# Varying a nanobody against a Streptomyces anti-sigma factor antagonist

An arginine stood out from one helix of the target, an anti-sigma factor antagonist from Streptomyces, placing a positive charge beside a largely hydrophobic surface. A nanobody (VHH) was modelled against this site, and each variant was compared with the running best, initially the starting design. Every structure and outcome here reflects how a structure prediction model saw the interface, not a laboratory measurement.

Target sequence: MLERSGMDITTSAELSAFVIGVHGDVDLHTAPALDAALAQALREKATRTVVDLSGTGFADSSILGSLLRALRDHREQGQRLILAGPMSDLVTRLFEVTGTLAAFETAPDARAAREQ

Starting nanobody: QVQLVESGGGLVQPGGSLRLSCAASGFLVSDYLITWVRQAPGKGPEWIAVIVQDVTYERTDSTKGRFTISRDNAKNTLYLQMTSLKPEDTALYYCAKYDLRSVTFGYRGPGTQVTVSS

In silico complex, binder last:
Amino acid sequence: MLERSGMDITTSAELSAFVIGVHGDVDLHTAPALDAALAQALREKATRTVVDLSGTGFADSSILGSLLRALRDHREQGQRLILAGPMSDLVTRLFEVTGTLAAFETAPDARAAREQ
Amino acid sequence: QVQLVESGGGLVQPGGSLRLSCAASGFLVSDYLITWVRQAPGKGPEWIAVIVQDVTYERTDSTKGRFTISRDNAKNTLYLQMTSLKPEDTALYYCAKYDLRSVTFGYRGPGTQVTVSS
């Protein structure tokens, strides 16, 4: 059994959506796994990538770096990036105080994100 | 300790350009989330642009692509390139470093005044 660093990334491809589940905390040490999943989403050529943040309680600014990079890359490829909640207060506040929440398309949960 | 010092403001005519600088000390600008914010008299703060790691994001609604954030890591300095300036851009411009523990911008500079006037 492999020991986890406190975060786990799950992925699934469903119809025209690629869903990335983020489970645990996002920081400098764990963000590379998220980055790898986001890069895979672009290679899958799904019309939309869903990042499900409902399993993430804590995130430092590394998550914003990862997500802004992914947003840029998805826009360049004509693919949508959707952040699915519910987001923790800490994650929500990071987006609010940085003024970046409006940059992202959001959905109340992953099911809604796959259908909108 | 941690310091942010802005410069490059001044009086400029409509249609003009300015490049603002934000010199940082006590930390590496490449390691943190840093923003440019402006505040006009009688108004609340307005976020303009953010840089984090190797990524930038500039507000497009009120600035309509006229402002670009950049960073020079060797000089530990951020920049805000402003073009096609309008009177409504008149404000105090400052940079701020995000503080993870308080989930706020705990450090900001004193700002540099930009005045756009005939």
């Amino acid at each position: 059994m492999l020991e986890r660093s406190g975060m786990d990334i799950t992925t699934s491809a469903e119809l025209s959506a690629f869903v990335i589940g983020v489970h645990g905390d996002v920081d400098l040490h764990t963000a590379p796994a998220l980055d790898a999943a986001l890069a895979q989403a672009l290679r899958e050529k799904a019309t939309r990538t869903v990042v499900d943040l409902s399993g993430t309680g804590f995130a430092d600014s590394s998550i914003l770096g990862s997500l802004l990079r992914a947003l840029r890359d998805h826009r360049e490829q004509g693919q949508r990036l959707i952040l699915a909640g519910p987001m923790s207060d800490l994650v929500t506040r990071l987006f609010e105080v940085t003024g970046t929440l409006a940059a992202f398309e959001t959905a109340p949960d992953a099911r809604a994100a796959r259908e909108q | 300790q941690v310091q942010l010092v802005e410069s490059g403001g001044g009086l400029v005519q409509p249609g003009g350009s300015l490049r603002l600088s934000c010199a940082a000390s006590g930390f590496l600008v490449s390691d943190y989330l840093i923003t440019w914010v402006r505040q006009a008299p009688g108004k609340g703060p307005e976020w303009i642009a953010v840089i984090v790691q190797d990524v930038t994001y500039e507000r497009t609604d009120s600035t309509k692509g006229r402002f670009t954030i950049s960073r020079d890591n060797a000089k530990n300095t951020l920049y805000l390139q402003m073009t096609s300036l309008k009177p409504e851009d008149t404000a105090l411009y400052y940079c701020a470093k995000y503080d993870l523990r308080s989930v706020t911008f705990g450090y900001r500079g004193p700002g540099t005044q930009v005045t756009v006037s005939s």

Residues are numbered sequentially along each chain, not by an antibody scheme. In the nanobody's CDR2 loop, Gln53 hydrogen-bonded to that arginine, target Arg69, and Asp54 formed a salt bridge with it. Binder Leu33, Val52, Val55 and Tyr57 covered the surface around target Leu64, Gly65 and Leu68. Framework Trp47 met target Thr98 and Gly99, while CDR3 reached target Asp60 and the helix bearing Arg93 and Val97.

## CDR2 and the surface around target Leu68 and Arg69

Tyr57Ile ranked far lower than the starting design. The binder's tyrosine had rested against target Leu68 and Ala103, and with isoleucine the complex could not be modelled reliably. A short, branched side chain probably could not replace the broad ring.

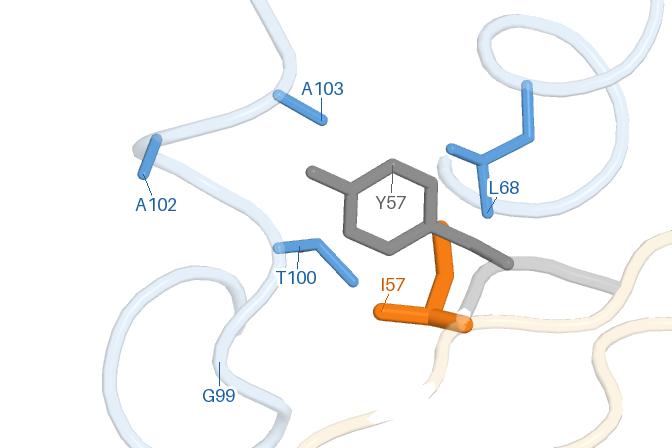
Tyr57Ile near target Leu68 and Ala103, with the old side chain in gray, the new one in orange and target residues in blue. Here and below, any dashes link polar atoms that lie close in one sampled model; some don't hold up in repeat predictions, and the text doesn't count them.

Tyr57Phe was predicted to be harmless, ranking about level, and was not kept. Phenylalanine preserved both contacts and added target Leu71. Elsewhere, target Val97 gained a backbone hydrogen bond from binder Tyr98 but lost contact with binder Phe105. In this background, the ring seemed to matter more than its hydroxyl.

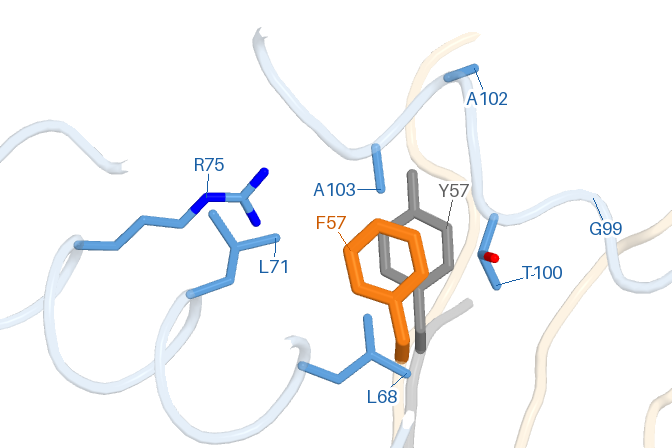
Tyr57Phe beside target Leu68, Leu71 and Ala103.

Asp54Phe + Tyr57Phe brought a large predicted loss, with no dependable binding pose. Since Tyr57Phe alone had been tolerated, the likely cause was replacing the charged partner of target Arg69 with a bulky, nonpolar ring.

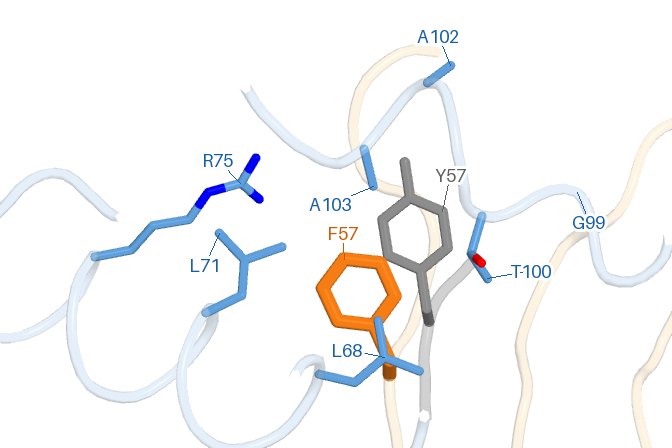
The Tyr57Phe mutation of this pair, with target Leu68, Leu71 and Ala103.

Asp54Asn + Tyr57His underperformed in silico, and its placement was uncertain. Asparagine kept the aspartate's shape without its charge, while histidine offered target Leu68 a smaller, more polar ring. Either could have contributed.

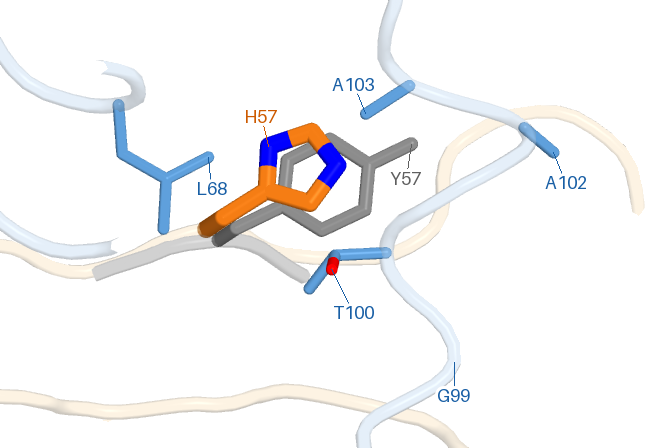
Tyr57His near target Leu68, Thr100 and Ala103.

## The central surface and its flanks

With Leu33Asp + Asp54Glu, computed binding went down sharply and no convincing pose emerged. Binder Leu33 had sat against target Ser61, Leu64 and Thr98, where burying a carboxylate would probably be costly. Glutamate retained the charge at binder position 54, but its extra length may also have mattered.

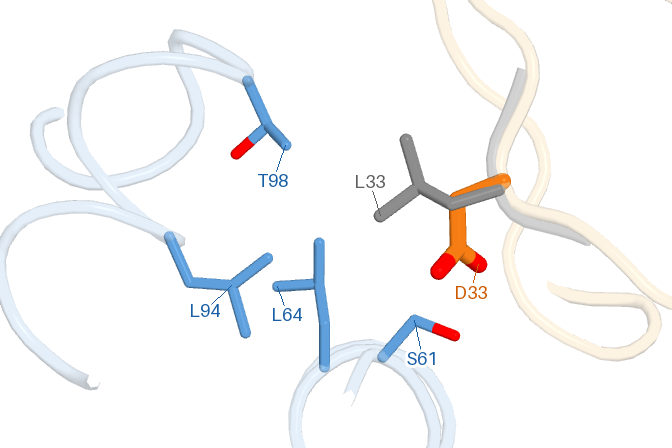
Leu33Asp laid onto the earlier design's pose, among target Ser61, Leu64, Leu94 and Thr98.

Gln53Gly + Val103Gly ranked lower and could not be placed with confidence. The pair removed the side chains that had hydrogen-bonded to target Arg69 and leaned on target Arg93. The glycines may also have loosened both binder loops.

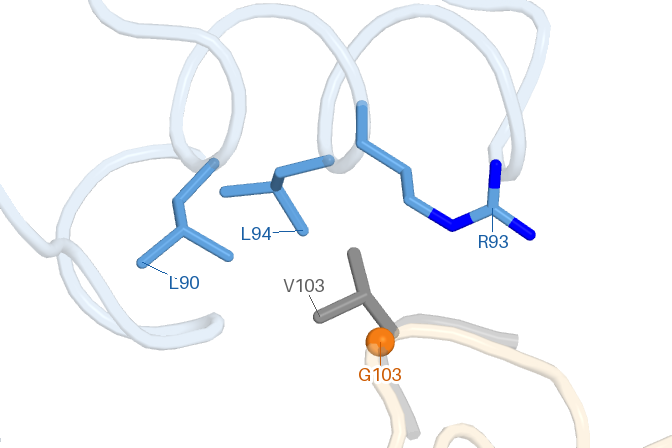
Val103Gly beside target Leu90, Arg93 and Leu94.

Val50Tyr left the ranking essentially unchanged and was not carried forward. Binder Val50 had only grazed target Leu68 and Thr100, whereas tyrosine lay against target Thr98 and hydrogen-bonded to its backbone. Binder Asp31 also reached target Leu28. However, binder Leu33 and Trp47 lost their contacts with Thr98, suggesting an even trade.

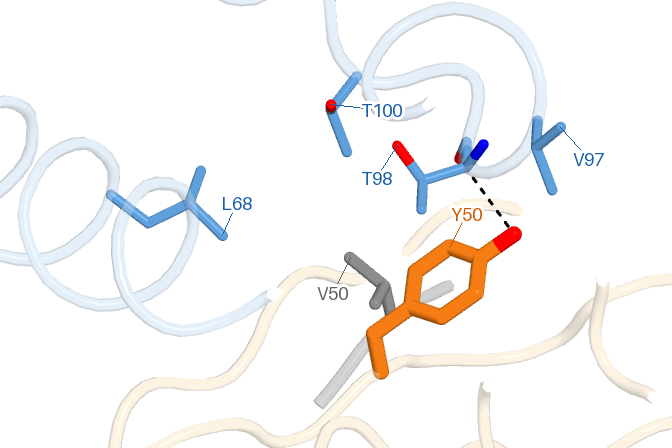
Val50Tyr with target Leu68, Val97, Thr98 and Thr100.

Val52Met + Thr104Glu was predicted to be harmful and left the pose unresolved. Binder Val52 had fitted against target Ser61, Leu64 and Gly65, where methionine may have been too long. Binder Thr104 had only brushed target Arg93, and any attraction between that arginine and the new glutamate did not rescue the pair.

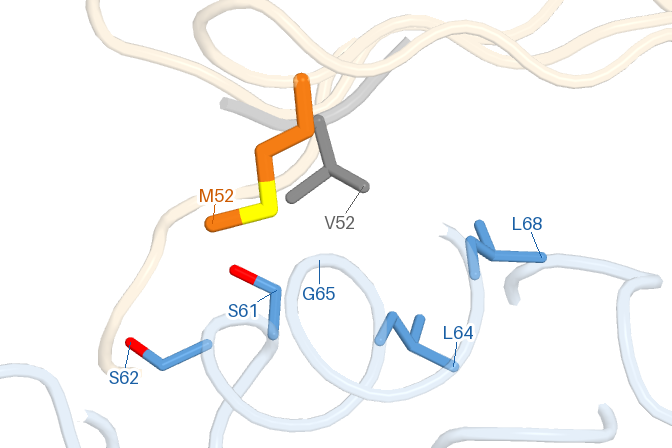
Val52Met near target Ser61, Leu64 and Gly65.

## CDR3 and CDR2 along the target's Ser61 helix

Leu100Asn ranked far higher and became the running best. In CDR3, the leucine had simply rested against target Asp60. Asparagine kept that contact and added hydrogen bonds to both the backbone and side chain of target Ser61. A small amide, able to donate and accept hydrogen bonds, apparently suited the polar start of this helix much better than a hydrocarbon did.

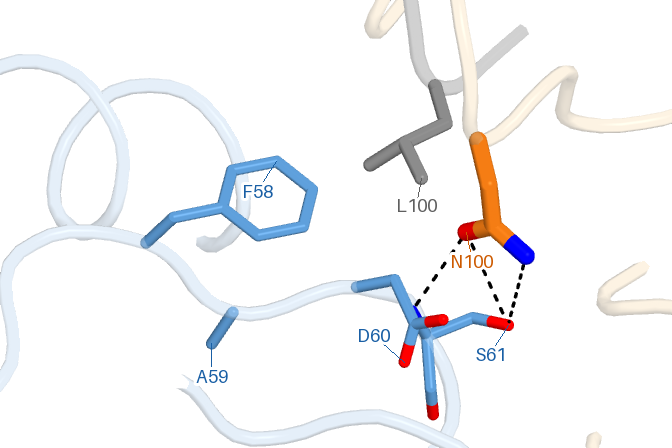
Leu100Asn beside target Phe58, Ala59, Asp60 and Ser61.

On that new background, Val52Asn + Tyr57Ile underperformed badly in silico, yielding no trustworthy pose. It put a polar group where binder Val52 had met target Leu64 and Gly65, and again removed the ring beside target Leu68. Tyr57Ile alone had been a large predicted loss, so the asparagine's share remained unknown.

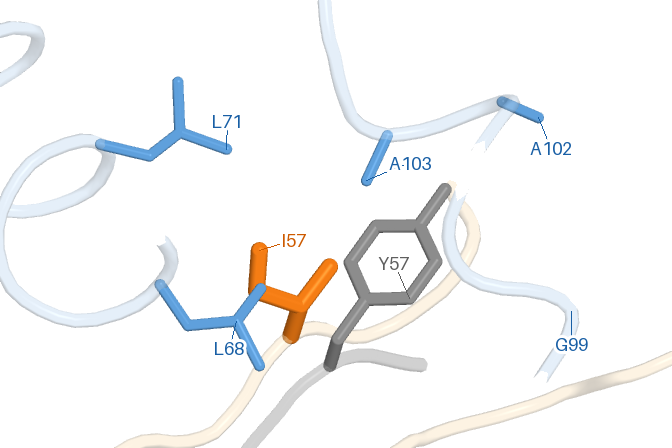
Tyr57Ile near target Leu68, Leu71 and Ala103.

Val55Arg caused a steep predicted loss. Binder Val55 had nestled against target Gly65, Leu68 and Arg69, and the variant found no reliable placement. Arginine was probably too large for this close approach to the helix, and may have been repelled by Arg69.

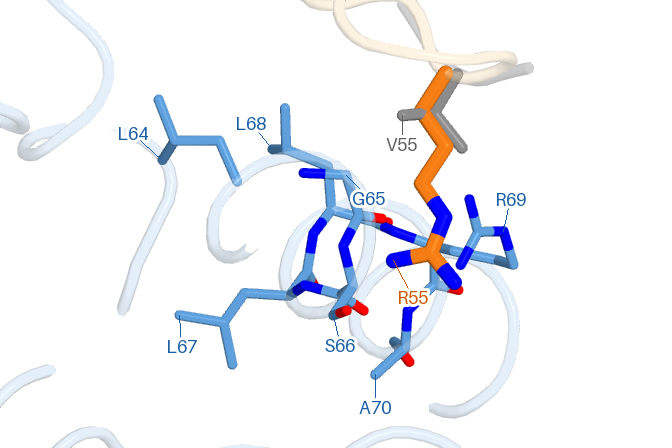
Val55Arg laid onto the earlier design's pose, with target Gly65, Leu68 and Arg69.

Ile34Met + Ser102Arg outperformed the running best in silico, and both mutations were carried forward. Binder position 34 had no consistent target contact before or after, and position 102 went from none to a glancing touch on target Arg93. Binder Val103 gained contact with target Leu94, while binder Tyr98 lost target Val97. These shifts did not clearly explain the gain.

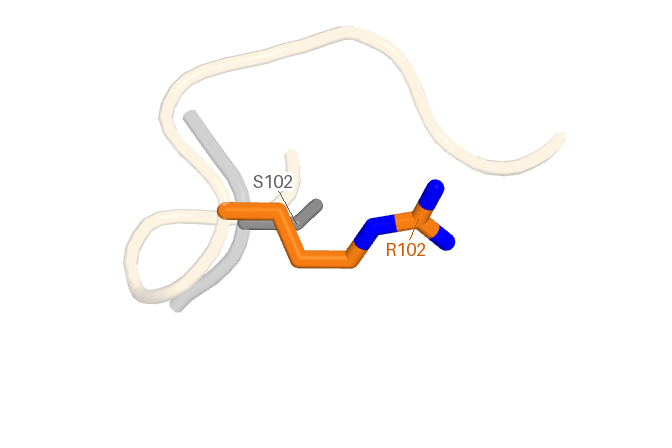
Ser102Arg, with no target residue close enough to be drawn.

Asp54Trp ranked lower. Tryptophan still lay against target Arg69, but the salt bridge was gone. Because this mutation came alone, it gave the clearest indication that an opposite charge served this arginine better than a large aromatic surface.

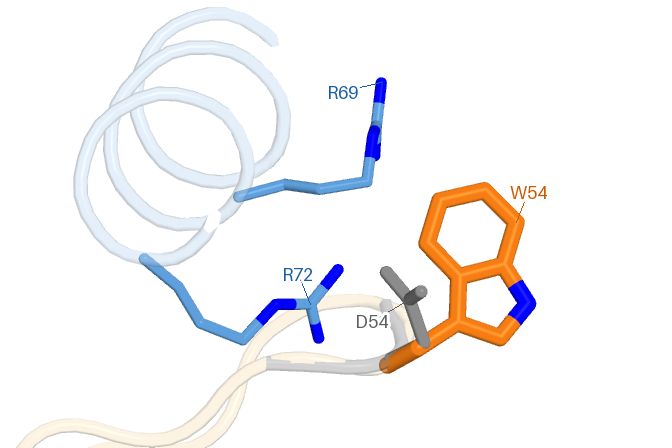
Asp54Trp beside target Arg69 and Arg72.

Computed binding fell steeply with Asp54Trp + Asn100Tyr, and the pose became uncertain. The loss exceeded that of Asp54Trp alone, suggesting an added cost from replacing the amide that had hydrogen-bonded to target Ser61.

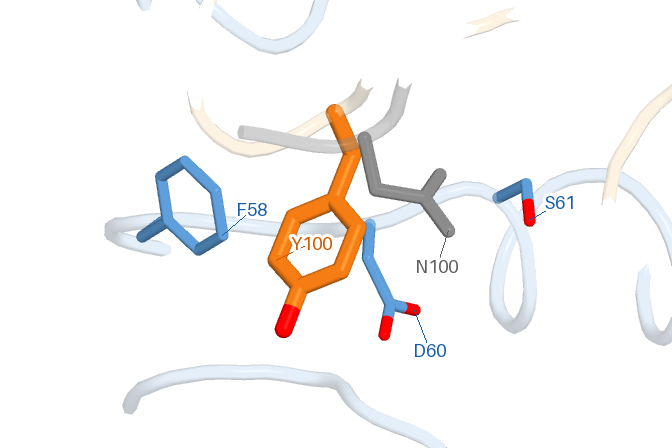
Asn100Tyr near target Phe58, Asp60 and Ser61.

Val55Tyr was predicted to be very harmful. Tyrosine still touched target Leu68 and Arg69 and reached Arg72, but it lost Gly65, and binder Asp54 lost its salt bridge. Glycine lets a partner come close to a helix, and the larger ring probably disturbed both that fit and the neighbouring charge pair.

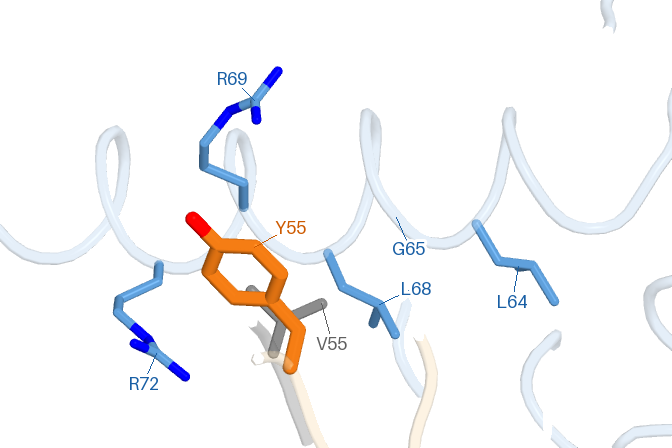
Val55Tyr with target Gly65, Leu68, Arg69 and Arg72.

## Around target Val97 and Thr98

Tyr98Val + Val103Lys produced a predicted loss. Binder Tyr98 had spanned target Ser61, Leu94 and Thr98, but valine reached only Thr98. Binder Val103 had touched target Arg93 and Leu94, with a backbone hydrogen bond to Arg93, whereas lysine made no lasting contact, perhaps through charge repulsion. New hydrogen bonds from binder Trp47 and Asn100 to the target backbone did not compensate.

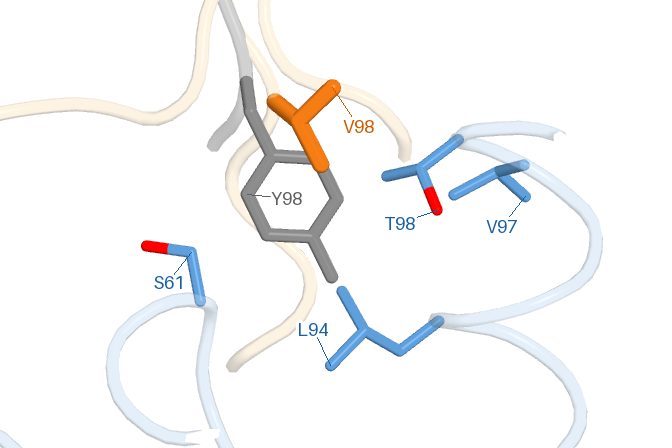
Tyr98Val among target Ser61, Leu94, Val97 and Thr98.

With Tyr32Asn + Phe105Leu, computed binding went up, and this variant became the running best. Binder position 32 had no steady target contact in either form. Binder Leu105 kept the phenylalanine's contact with target Val97 but gave up Thr98, while binder Trp47 gained target Thr98 and binder Tyr98 regained target Val97. The smaller leucine may have let its neighbours settle closer, although neither mutation was tested alone.

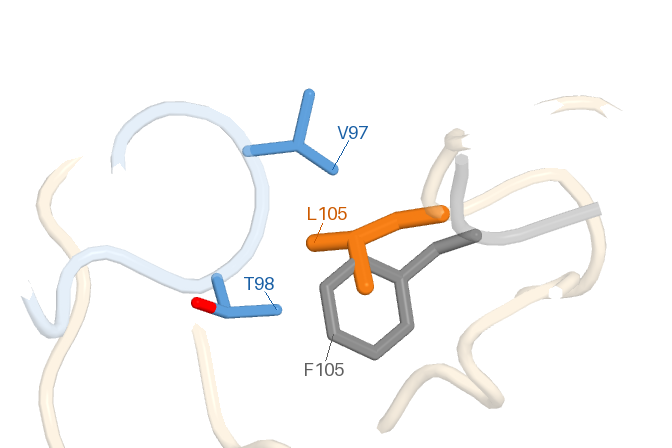
Phe105Leu beside target Val97 and Thr98.

Tyr57Phe + Arg102Gly ranked far lower. Phenylalanine exchanged target Thr100 for Leu71, and glycine lost the faint contact with target Arg93. Binder Trp47 also lost its packing and hydrogen bond with target Val97, and binder Tyr98 lost target Ser61. The earlier tolerance of Tyr57Phe pointed toward glycine loosening CDR3, but the tyrosine hydroxyl may have mattered more in this background.

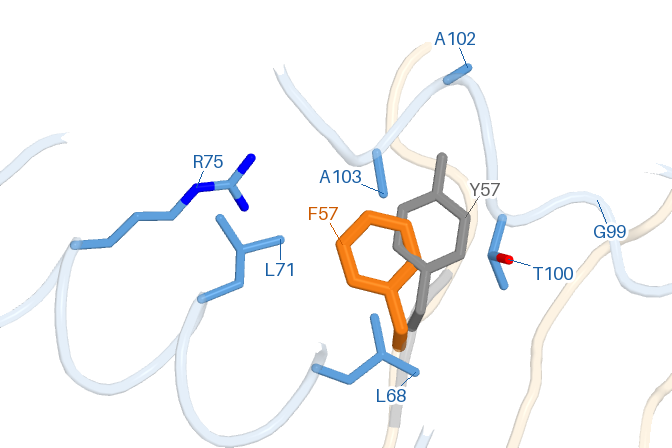
Tyr57Phe with target Leu68, Leu71, Thr100 and Ala103.

Leu33Trp gave a large predicted loss, and no credible pose remained. The binder's leucine had fitted among target Ser61, Leu64 and Thr98, a space probably too tight for tryptophan despite its hydrophobic character.

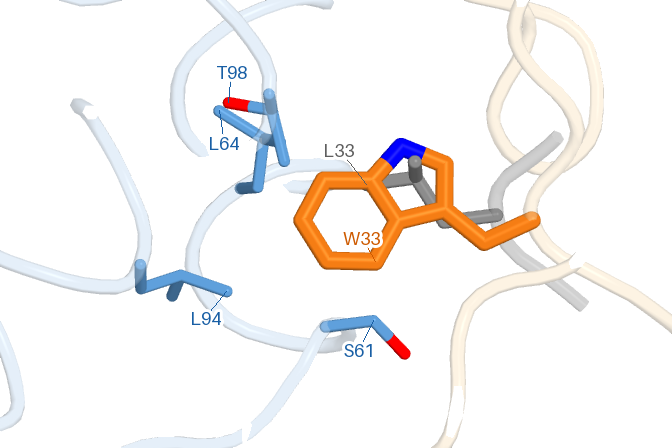
Leu33Trp among target Ser61, Leu64, Leu94 and Thr98.

## The whole interface

The best design overall carried Tyr32Asn + Ile34Met + Leu100Asn + Ser102Arg + Phe105Leu. It ranked far higher than the start, and its interface was predicted with confidence.

Final nanobody: QVQLVESGGGLVQPGGSLRLSCAASGFLVSDNLMTWVRQAPGKGPEWIAVIVQDVTYERTDSTKGRFTISRDNAKNTLYLQMTSLKPEDTALYYCAKYDNRRVTLGYRGPGTQVTVSS

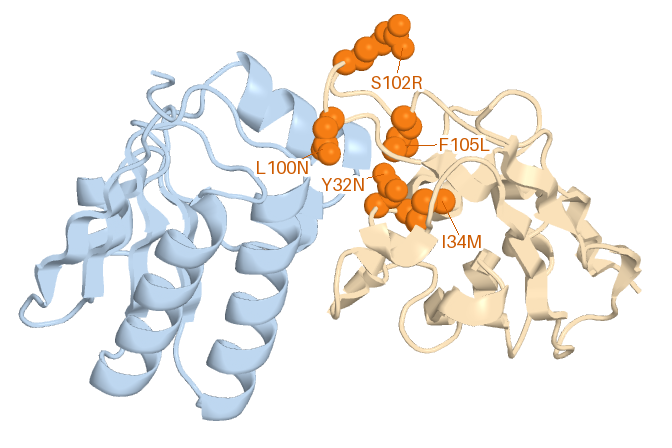
The final complex, with the target in pale blue, the binder in pale orange and side chains that differ from the start as orange spheres.

At the edges of the site, the predictions favored matched polar groups. Binder Asn100, hydrogen-bonding to target Ser61, was the only predicted gain traced to a single mutation. Target Arg69 was best served by the negative charge of binder Asp54, with Gln53 hydrogen-bonding alongside.

Between those edges, they favored compact hydrophobic side chains at binder positions 33, 52 and 55, and an aromatic ring at 57 against target Leu68, with tyrosine the safer choice. Binder Trp47, Tyr98, Val103 and Leu105 covered the target helix from Arg93 to Thr98. Support for binder Asn32, Met34, Arg102 and Leu105 came only from paired mutations.

The predictions argued against bulky residues at binder positions 33 and 55, loss of the charge at 54 and loss of the ring at 57. Less directly, paired mutations cautioned against putting polar groups into the hydrophobic centre, shrinking binder Tyr98, or introducing glycine into the contacting loops.